# Side-chain swaps in a nanobody against a staphylococcal DUF1659 protein

The target is a DUF1659 domain-containing protein from Staphylococcus.

Target sequence: MNTKQVALILTQNIITPEGKTSKSTRKINQLNPDATNDDLRRFATIIETLTGEHYDQVEVVKTSIISM

Starting nanobody, numbered sequentially rather than by an antibody scheme: EVQLVESGGGLVQPGGSLRLSCAASGFTFSDYSMSWVRQAPGKGLEWIGTIFIGGSILYNPSLKSLVTISRDNSKNTLYLQMNSLRAEDTATYYCAAIDATKPPRPPKGLDYWGQGTTVTVSS

Predicted starting complex, target first:
């Protein structure tokens, strides 16, 4: 598996003043492909601290080149 | 007592370079992931990058071409090299640390912060 890029998608569920749930996402592209899942979890908590957001879901997107 | 003390800030001309240092004491430096964060006047905090205990580094993609993070565990020191500085890079630069020997726990992503060092980029 030749991983070219790693991105994170950080999702918060937001309760509106009307009591409805909506989703807000933050995407961070071009992350180091050598980062471990532990590194990426810690990264998400860093972003929570800096933004004041709480992430209900953290997705890792990996893009790989497939040899022909 | 835990201390993080940033240094190396000052006045620099556009296009210039600057190396910031963060001296750490009061904890086992090699057990901590280290981050650089900046705050421009009147703006919110902006993450620059993080170096993890396994040696991997994550950078803010918008700053990745301008900055390099390194650490020297033998000197308990974190570094930020900045190149091609612009007026918008004027900010107070903070280092911060998180204990990497424990599972990450929201919302605590950064346990300790320095007082910051100020970089002014002015023509």

Every structure and outcome here reflects a computed prediction of the interface, and none is a laboratory measurement.

## CDR2 and the middle of CDR3

The first variant swaps T to I at position 50, in the nanobody's CDR2, where the threonine rests against target I46. Predicted binding is reduced, and the starting design remains the reference, the best design so far. The variant has no reliable placement on the target, so its contacts cannot be read. Isoleucine looks like a natural partner for another isoleucine, but its extra bulk may fit poorly here.

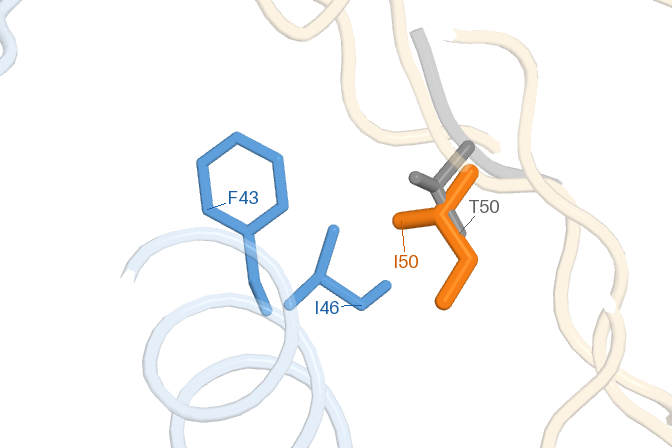
T to I at position 50 beside target F43 and I46, with the old side chain in gray, the new one in orange and target residues in blue. Only one of the repeated predictions is pictured each time, with dashes for its possible hydrogen bonds; the text follows the consensus of the predictions, so the two can differ.

Next, F to G at position 52 in CDR2 is paired with K to T at position 108 in CDR3. The phenylalanine lies against target D39, while the lysine only grazes target T45 and T49. The pair underperforms in silico, and no dependable complex emerges. Removing a whole ring from the interface is the more obvious suspect, although the swaps are not tested separately.

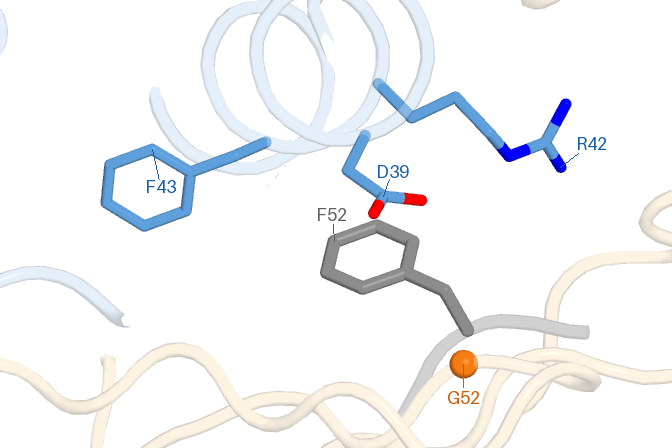
F to G at position 52, with target D39, R42 and F43.

The swap of P to G at position 103 changes a CDR3 residue that makes only glancing contact with target R42. It is predicted to weaken binding. The docking becomes uncertain, leaving no new contacts to inspect. Proline restricts the backbone and glycine frees it, so this residue may matter mainly for the shape of the loop.

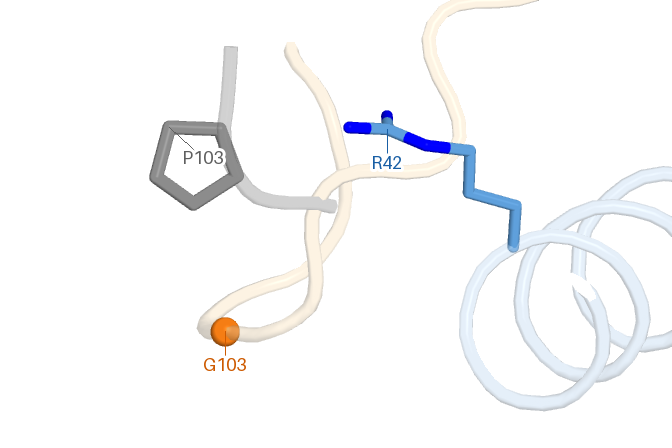
P to G at position 103 near target R42, with the variant superimposed on the reference pose.

Another variant combines K to Y at position 102 with K to N at position 108. Binder K102 has a backbone hydrogen bond with target R42, and binder K108 sits at the fringe of target T45 and T49. The calculation disfavors the combination and cannot place it with confidence. Both swaps remove a positive charge and one adds a bulky ring, but there are no contacts to say which change matters.

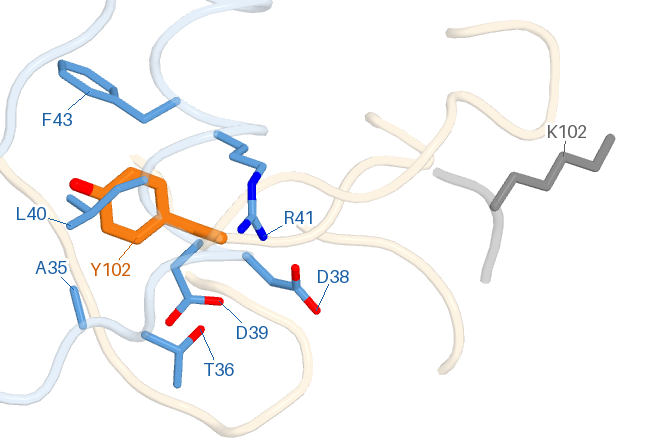
K to Y at position 102, overlaid on the reference pose, with target residues including D38, D39 and R41.

## The start of CDR3 and the target helix

At position 100, A is swapped to Q. The alanine's contact is a backbone hydrogen bond with R42, on the target helix that runs through D38 to L50. This variant is expected to be a stronger binder and becomes the reference. Glutamine keeps the backbone bond, lies along R42 and hydrogen-bonds to target D38 and D39. The likely advantage is reach: a long, neutral side chain can meet the arginine and offer its amide to acidic groups that a methyl cannot engage.

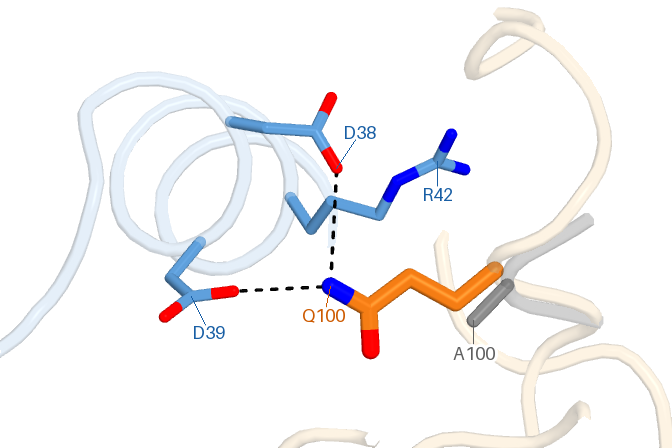
A to Q at position 100, with target D38, D39 and R42.

Next door, D to W at position 99 replaces another residue that has a backbone hydrogen bond with target R42. Predicted binding is sharply reduced, and the model finds no trustworthy arrangement of the two proteins. Since the original contact runs through the backbone, the aspartate side chain may support the local loop structure in a way that a large indole cannot.

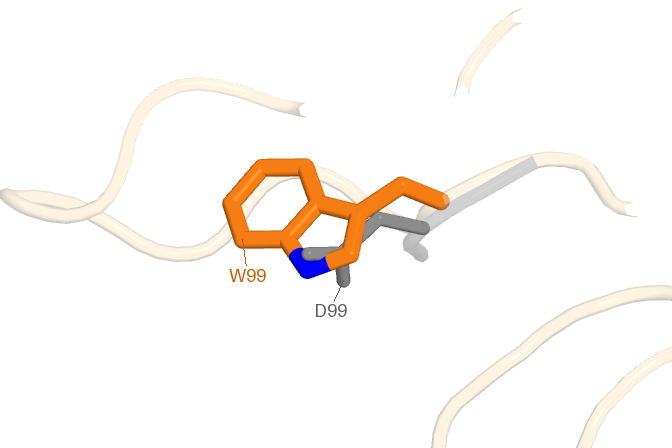
D to W at position 99, superimposed on the reference pose, with no target residue near enough to draw.

The swap of D to P at position 99 starts from the same aspartate and its backbone link to target R42. It too is strongly disfavored, again without a credible bound structure. Proline removes the backbone NH and limits the angles the chain can adopt. That two such different replacements both cost so much suggests that the loop depends on the aspartate itself.

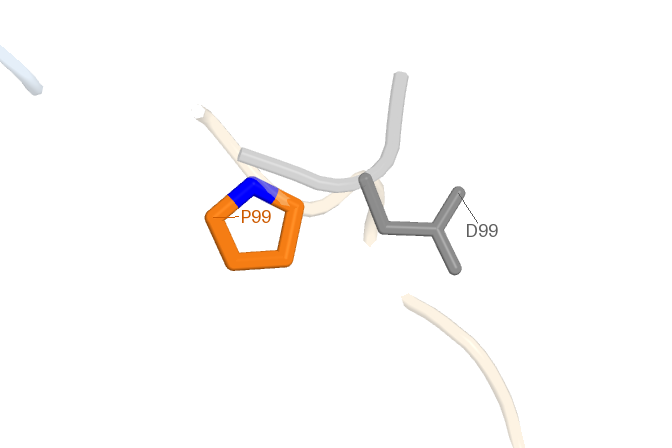
D to P at position 99, overlaid on the reference pose, with no target residue in drawing range.

One step back along CDR3 comes I to Q at position 98, where the isoleucine just brushes target T45. The swap is predicted to strengthen binding and joins Q100 in the reference. The new amide hydrogen-bonds to T45, and elsewhere binder P61 gains a contact with target Q30. A polar side chain probably makes better use of the threonine's hydroxyl than a hydrocarbon does.

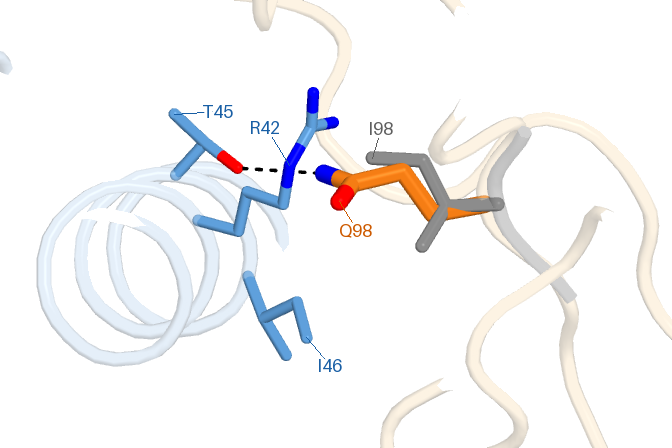
I to Q at position 98, with target R42, T45 and I46.

## CDR2 at the target loop, with accompanying CDR3 positions

Within CDR2, T to I at position 50 now comes with S to G at position 56. The threonine contacts target I46, and the serine hydrogen-bonds to target D39. This variant is expected to be a much weaker binder. The isoleucine still meets I46, but glycine makes no lasting contact with the target. Losing the serine's bond with nothing in exchange may add to the cost seen earlier for isoleucine alone.

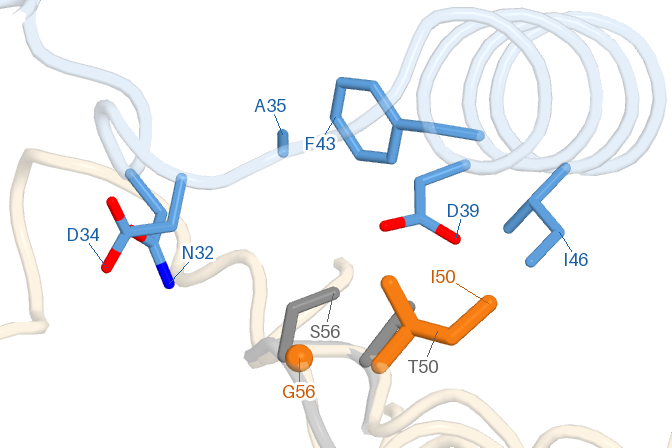
T to I at position 50 and S to G at position 56, with target residues including N32, D39, F43 and I46.

The following variant takes S to Y at position 56 and P to N at position 103. These replace the serine bonded to target D39 and the proline at the edge of target R42. It underperforms badly in silico, and its position on the target is unresolved. Tyrosine may be too large for the site, and the loss of proline may again loosen CDR3, but their effects cannot be separated.

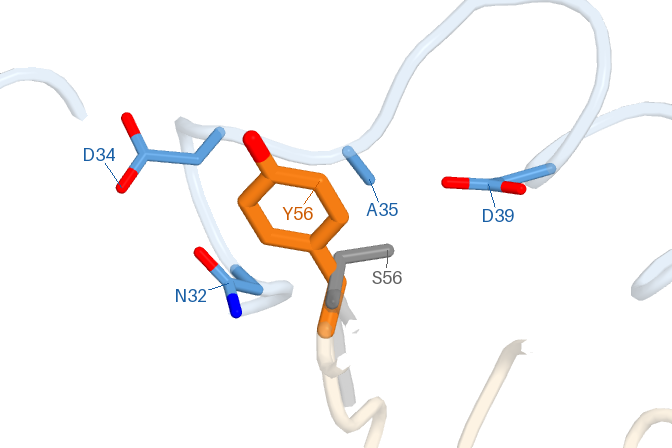
S to Y at position 56, with target N32, D34, A35 and D39.

Then S to V at position 56 is combined with P to G at position 107. The serine has its bond to target D39, and in the current reference the proline only skims target T49. Predicted binding is improved, and both swaps are carried forward with the two glutamines.

Valine gives up the hydrogen bond and nestles against N32, D34 and A35 in the target loop before the helix. Glycine makes backbone hydrogen bonds with target E48 and T49, and binder Q98 gains a hydrogen bond to target R42. In exchange, binder Q100 loses its backbone bond with R42, while binder L58 and P104 lose contact with target L40 and R41, respectively. A compact branched side chain plausibly suits the target loop, and a flexible glycine may let CDR3 approach the helix, but neither swap can take the credit alone.

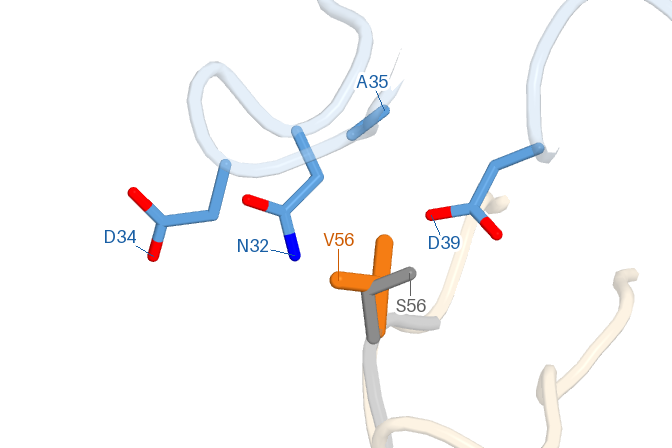
S to V at position 56, with target N32, D34, A35 and D39.

From this reference, L to V at position 58 is tried with G to E at position 107. The leucine sits against target L31, N32 and F43, and the glycine has its backbone bonds with target E48 and T49. The pair is predicted to weaken binding. The shorter valine reaches only F43. Glutamate keeps the backbone bonds and hydrogen-bonds to target H54, but brings its negative charge close to E48. Lost packing, charge repulsion or both could outweigh the gains, which include the return of binder Q100's backbone bond with target R42.

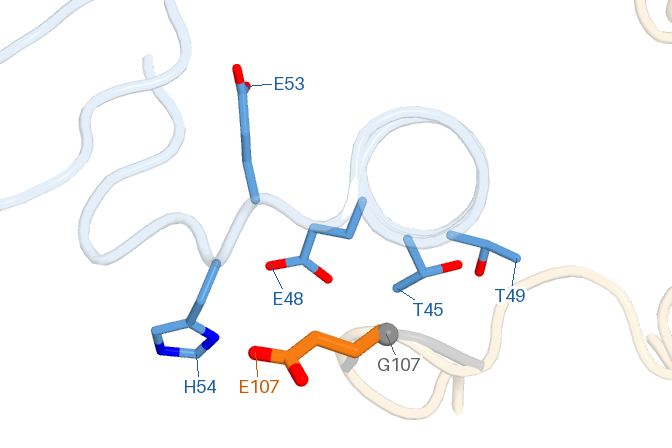
G to E at position 107, with target T45, E48, T49, E53 and H54.

The swap of F to H at position 52 comes with K to T at position 108. The phenylalanine leans on target D39, and the lysine lightly touches target T45 and T49. The calculation disfavors this variant. Histidine stays against D39 and adds a hydrogen bond to its backbone, while threonine hardly reaches T49. Some contacts are gained elsewhere, but binder Q98 lets go of target R42 and binder G107 loses its bond with T49. Those CDR3 losses may cost more than the new bond supplies, though either swap could cause them.

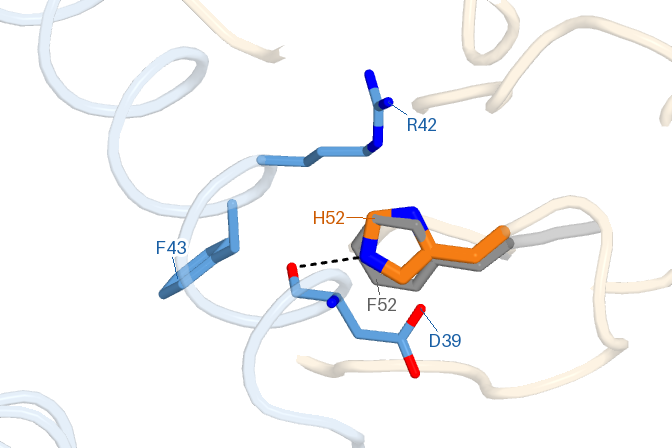
F to H at position 52, with target D39, R42 and F43.

A single swap, V to F at position 56, replaces the valine lying against target N32, D34 and A35. Predicted binding falls steeply. The ring keeps those neighbors and also reaches target D39, and binder F52 and Q100 gain contacts with target R42. However, binder W47 loses target I47, binder K64 loses its hydrogen bond to the backbone of target Q30, and binder Q98 no longer rests against R42. Such scattered changes suggest that the ring shifts the seating of the whole nanobody, which would also fit the result for the tyrosine variant.

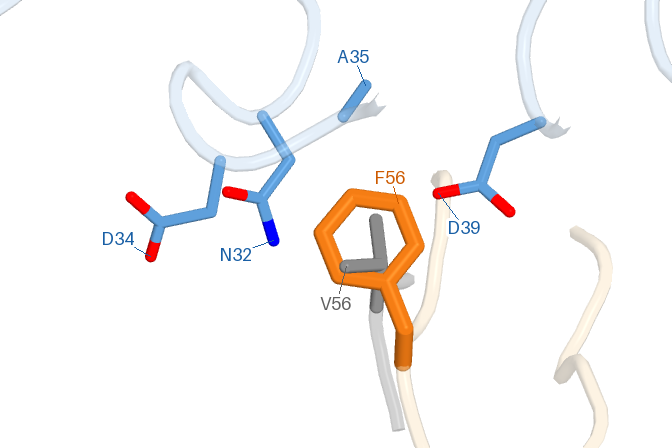
V to F at position 56, with target N32, D34, A35 and D39.

## The outer edge of CDR3 and the patch around target F43

In CDR3, R to T at position 105 alters a residue with only a marginal contact to target T45. Predicted binding is essentially unchanged, so the reference keeps its arginine. Threonine is just as loosely associated with T45, which suggests that neither length nor positive charge contributes much here.

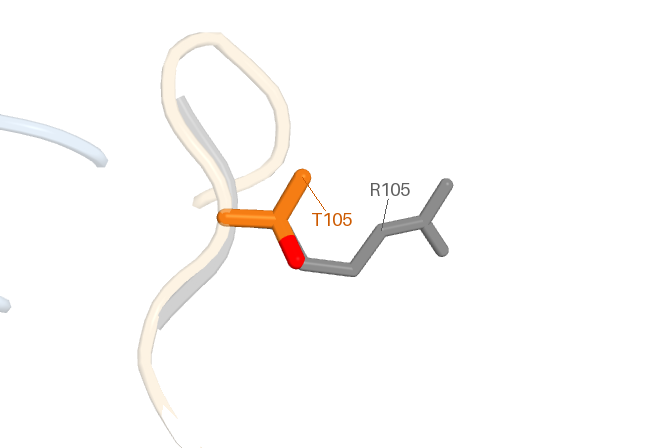
R to T at position 105, with no target residue close enough to show.

Beside it, P to S at position 106 replaces a proline that now only grazes target T45 and E48. The variant performs about as well as the reference in silico and is not carried forward. Serine has no persistent target contact, although binder Q100 recovers its backbone bond with target R42. This proline seems less important to the loop than the one at position 103, though the replacements differ.

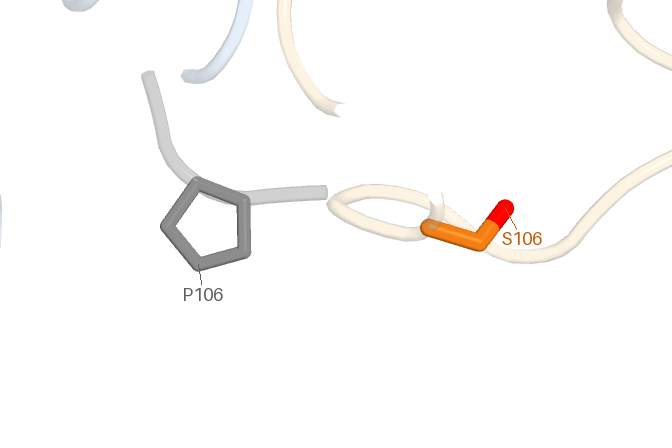
P to S at position 106, with the reference binder superimposed on the variant's pose and no target residue near enough to draw.

Back in CDR2, L to F at position 58 enlarges the side chain that meets target L31, N32 and F43. The calculation shows no clear preference, and leucine stays. The ring retains those partners and adds target A35 and L40, and binder Q100 again regains its backbone bond with target R42. Meanwhile binder T50 and P61 lose their contacts with target I46 and I28, respectively, so gains and losses may roughly cancel.

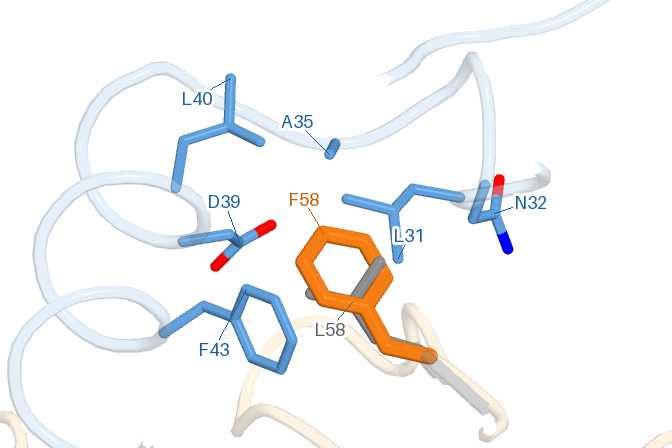
L to F at position 58, with target L31, N32, A35, D39, L40 and F43.

## The whole interface

The best design overall carries S to V at position 56, I to Q at position 98, A to Q at position 100 and P to G at position 107. It is expected to be a much stronger binder than the start, and its interface is modelled with confidence.

Its sequence: EVQLVESGGGLVQPGGSLRLSCAASGFTFSDYSMSWVRQAPGKGLEWIGTIFIGGVILYNPSLKSLVTISRDNSKNTLYLQMNSLRAEDTATYYCAAQDQTKPPRPGKGLDYWGQGTTVTVSS

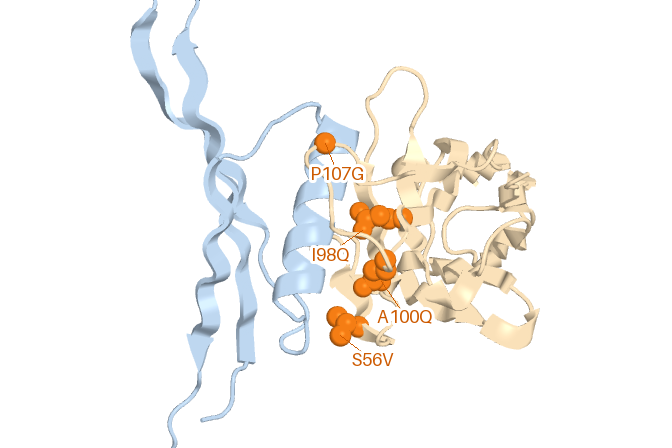
The final complex, with the target in pale blue, the nanobody in pale orange and side chains that differ from the start as orange spheres.

The predictions favor a binder that covers the nonpolar face of the target helix, F43, I46, I47 and L50, with hydrophobic side chains. Here these come from framework residues V37, L45, W47 and W113 and from CDR3 residue L110, none of which is varied. Binder position 58 extends that cover toward the target loop and accepts leucine or phenylalanine, while position 50 prefers threonine to isoleucine.

Along the polar side of the helix, the calculation favors neutral amides and backbone hydrogen bonds. Binder Q98 bonds to target R42 and T45. Binder Q100 lies against R42, though its earlier bonds to target D38 and D39 are absent from the final model. Binder D99 and K102 make backbone bonds with R42, as binder G107 and G109 do with target T49. At the target loop, binder I57 has a backbone bond with N32, and the favored design puts a compact valine at position 56, tested only together with glycine at 107.

The predictions argue against an aromatic ring at binder position 56 and against replacing D99 or P103. Less certainly, because the evidence comes from paired swaps, they discourage replacing binder F52 or K108, shortening L58, or putting an acid beside target E48. Binder positions 105 and 106 tolerate the small polar residues tried. Extra contacts at one position are a poor guide to predicted binding when they come with losses elsewhere.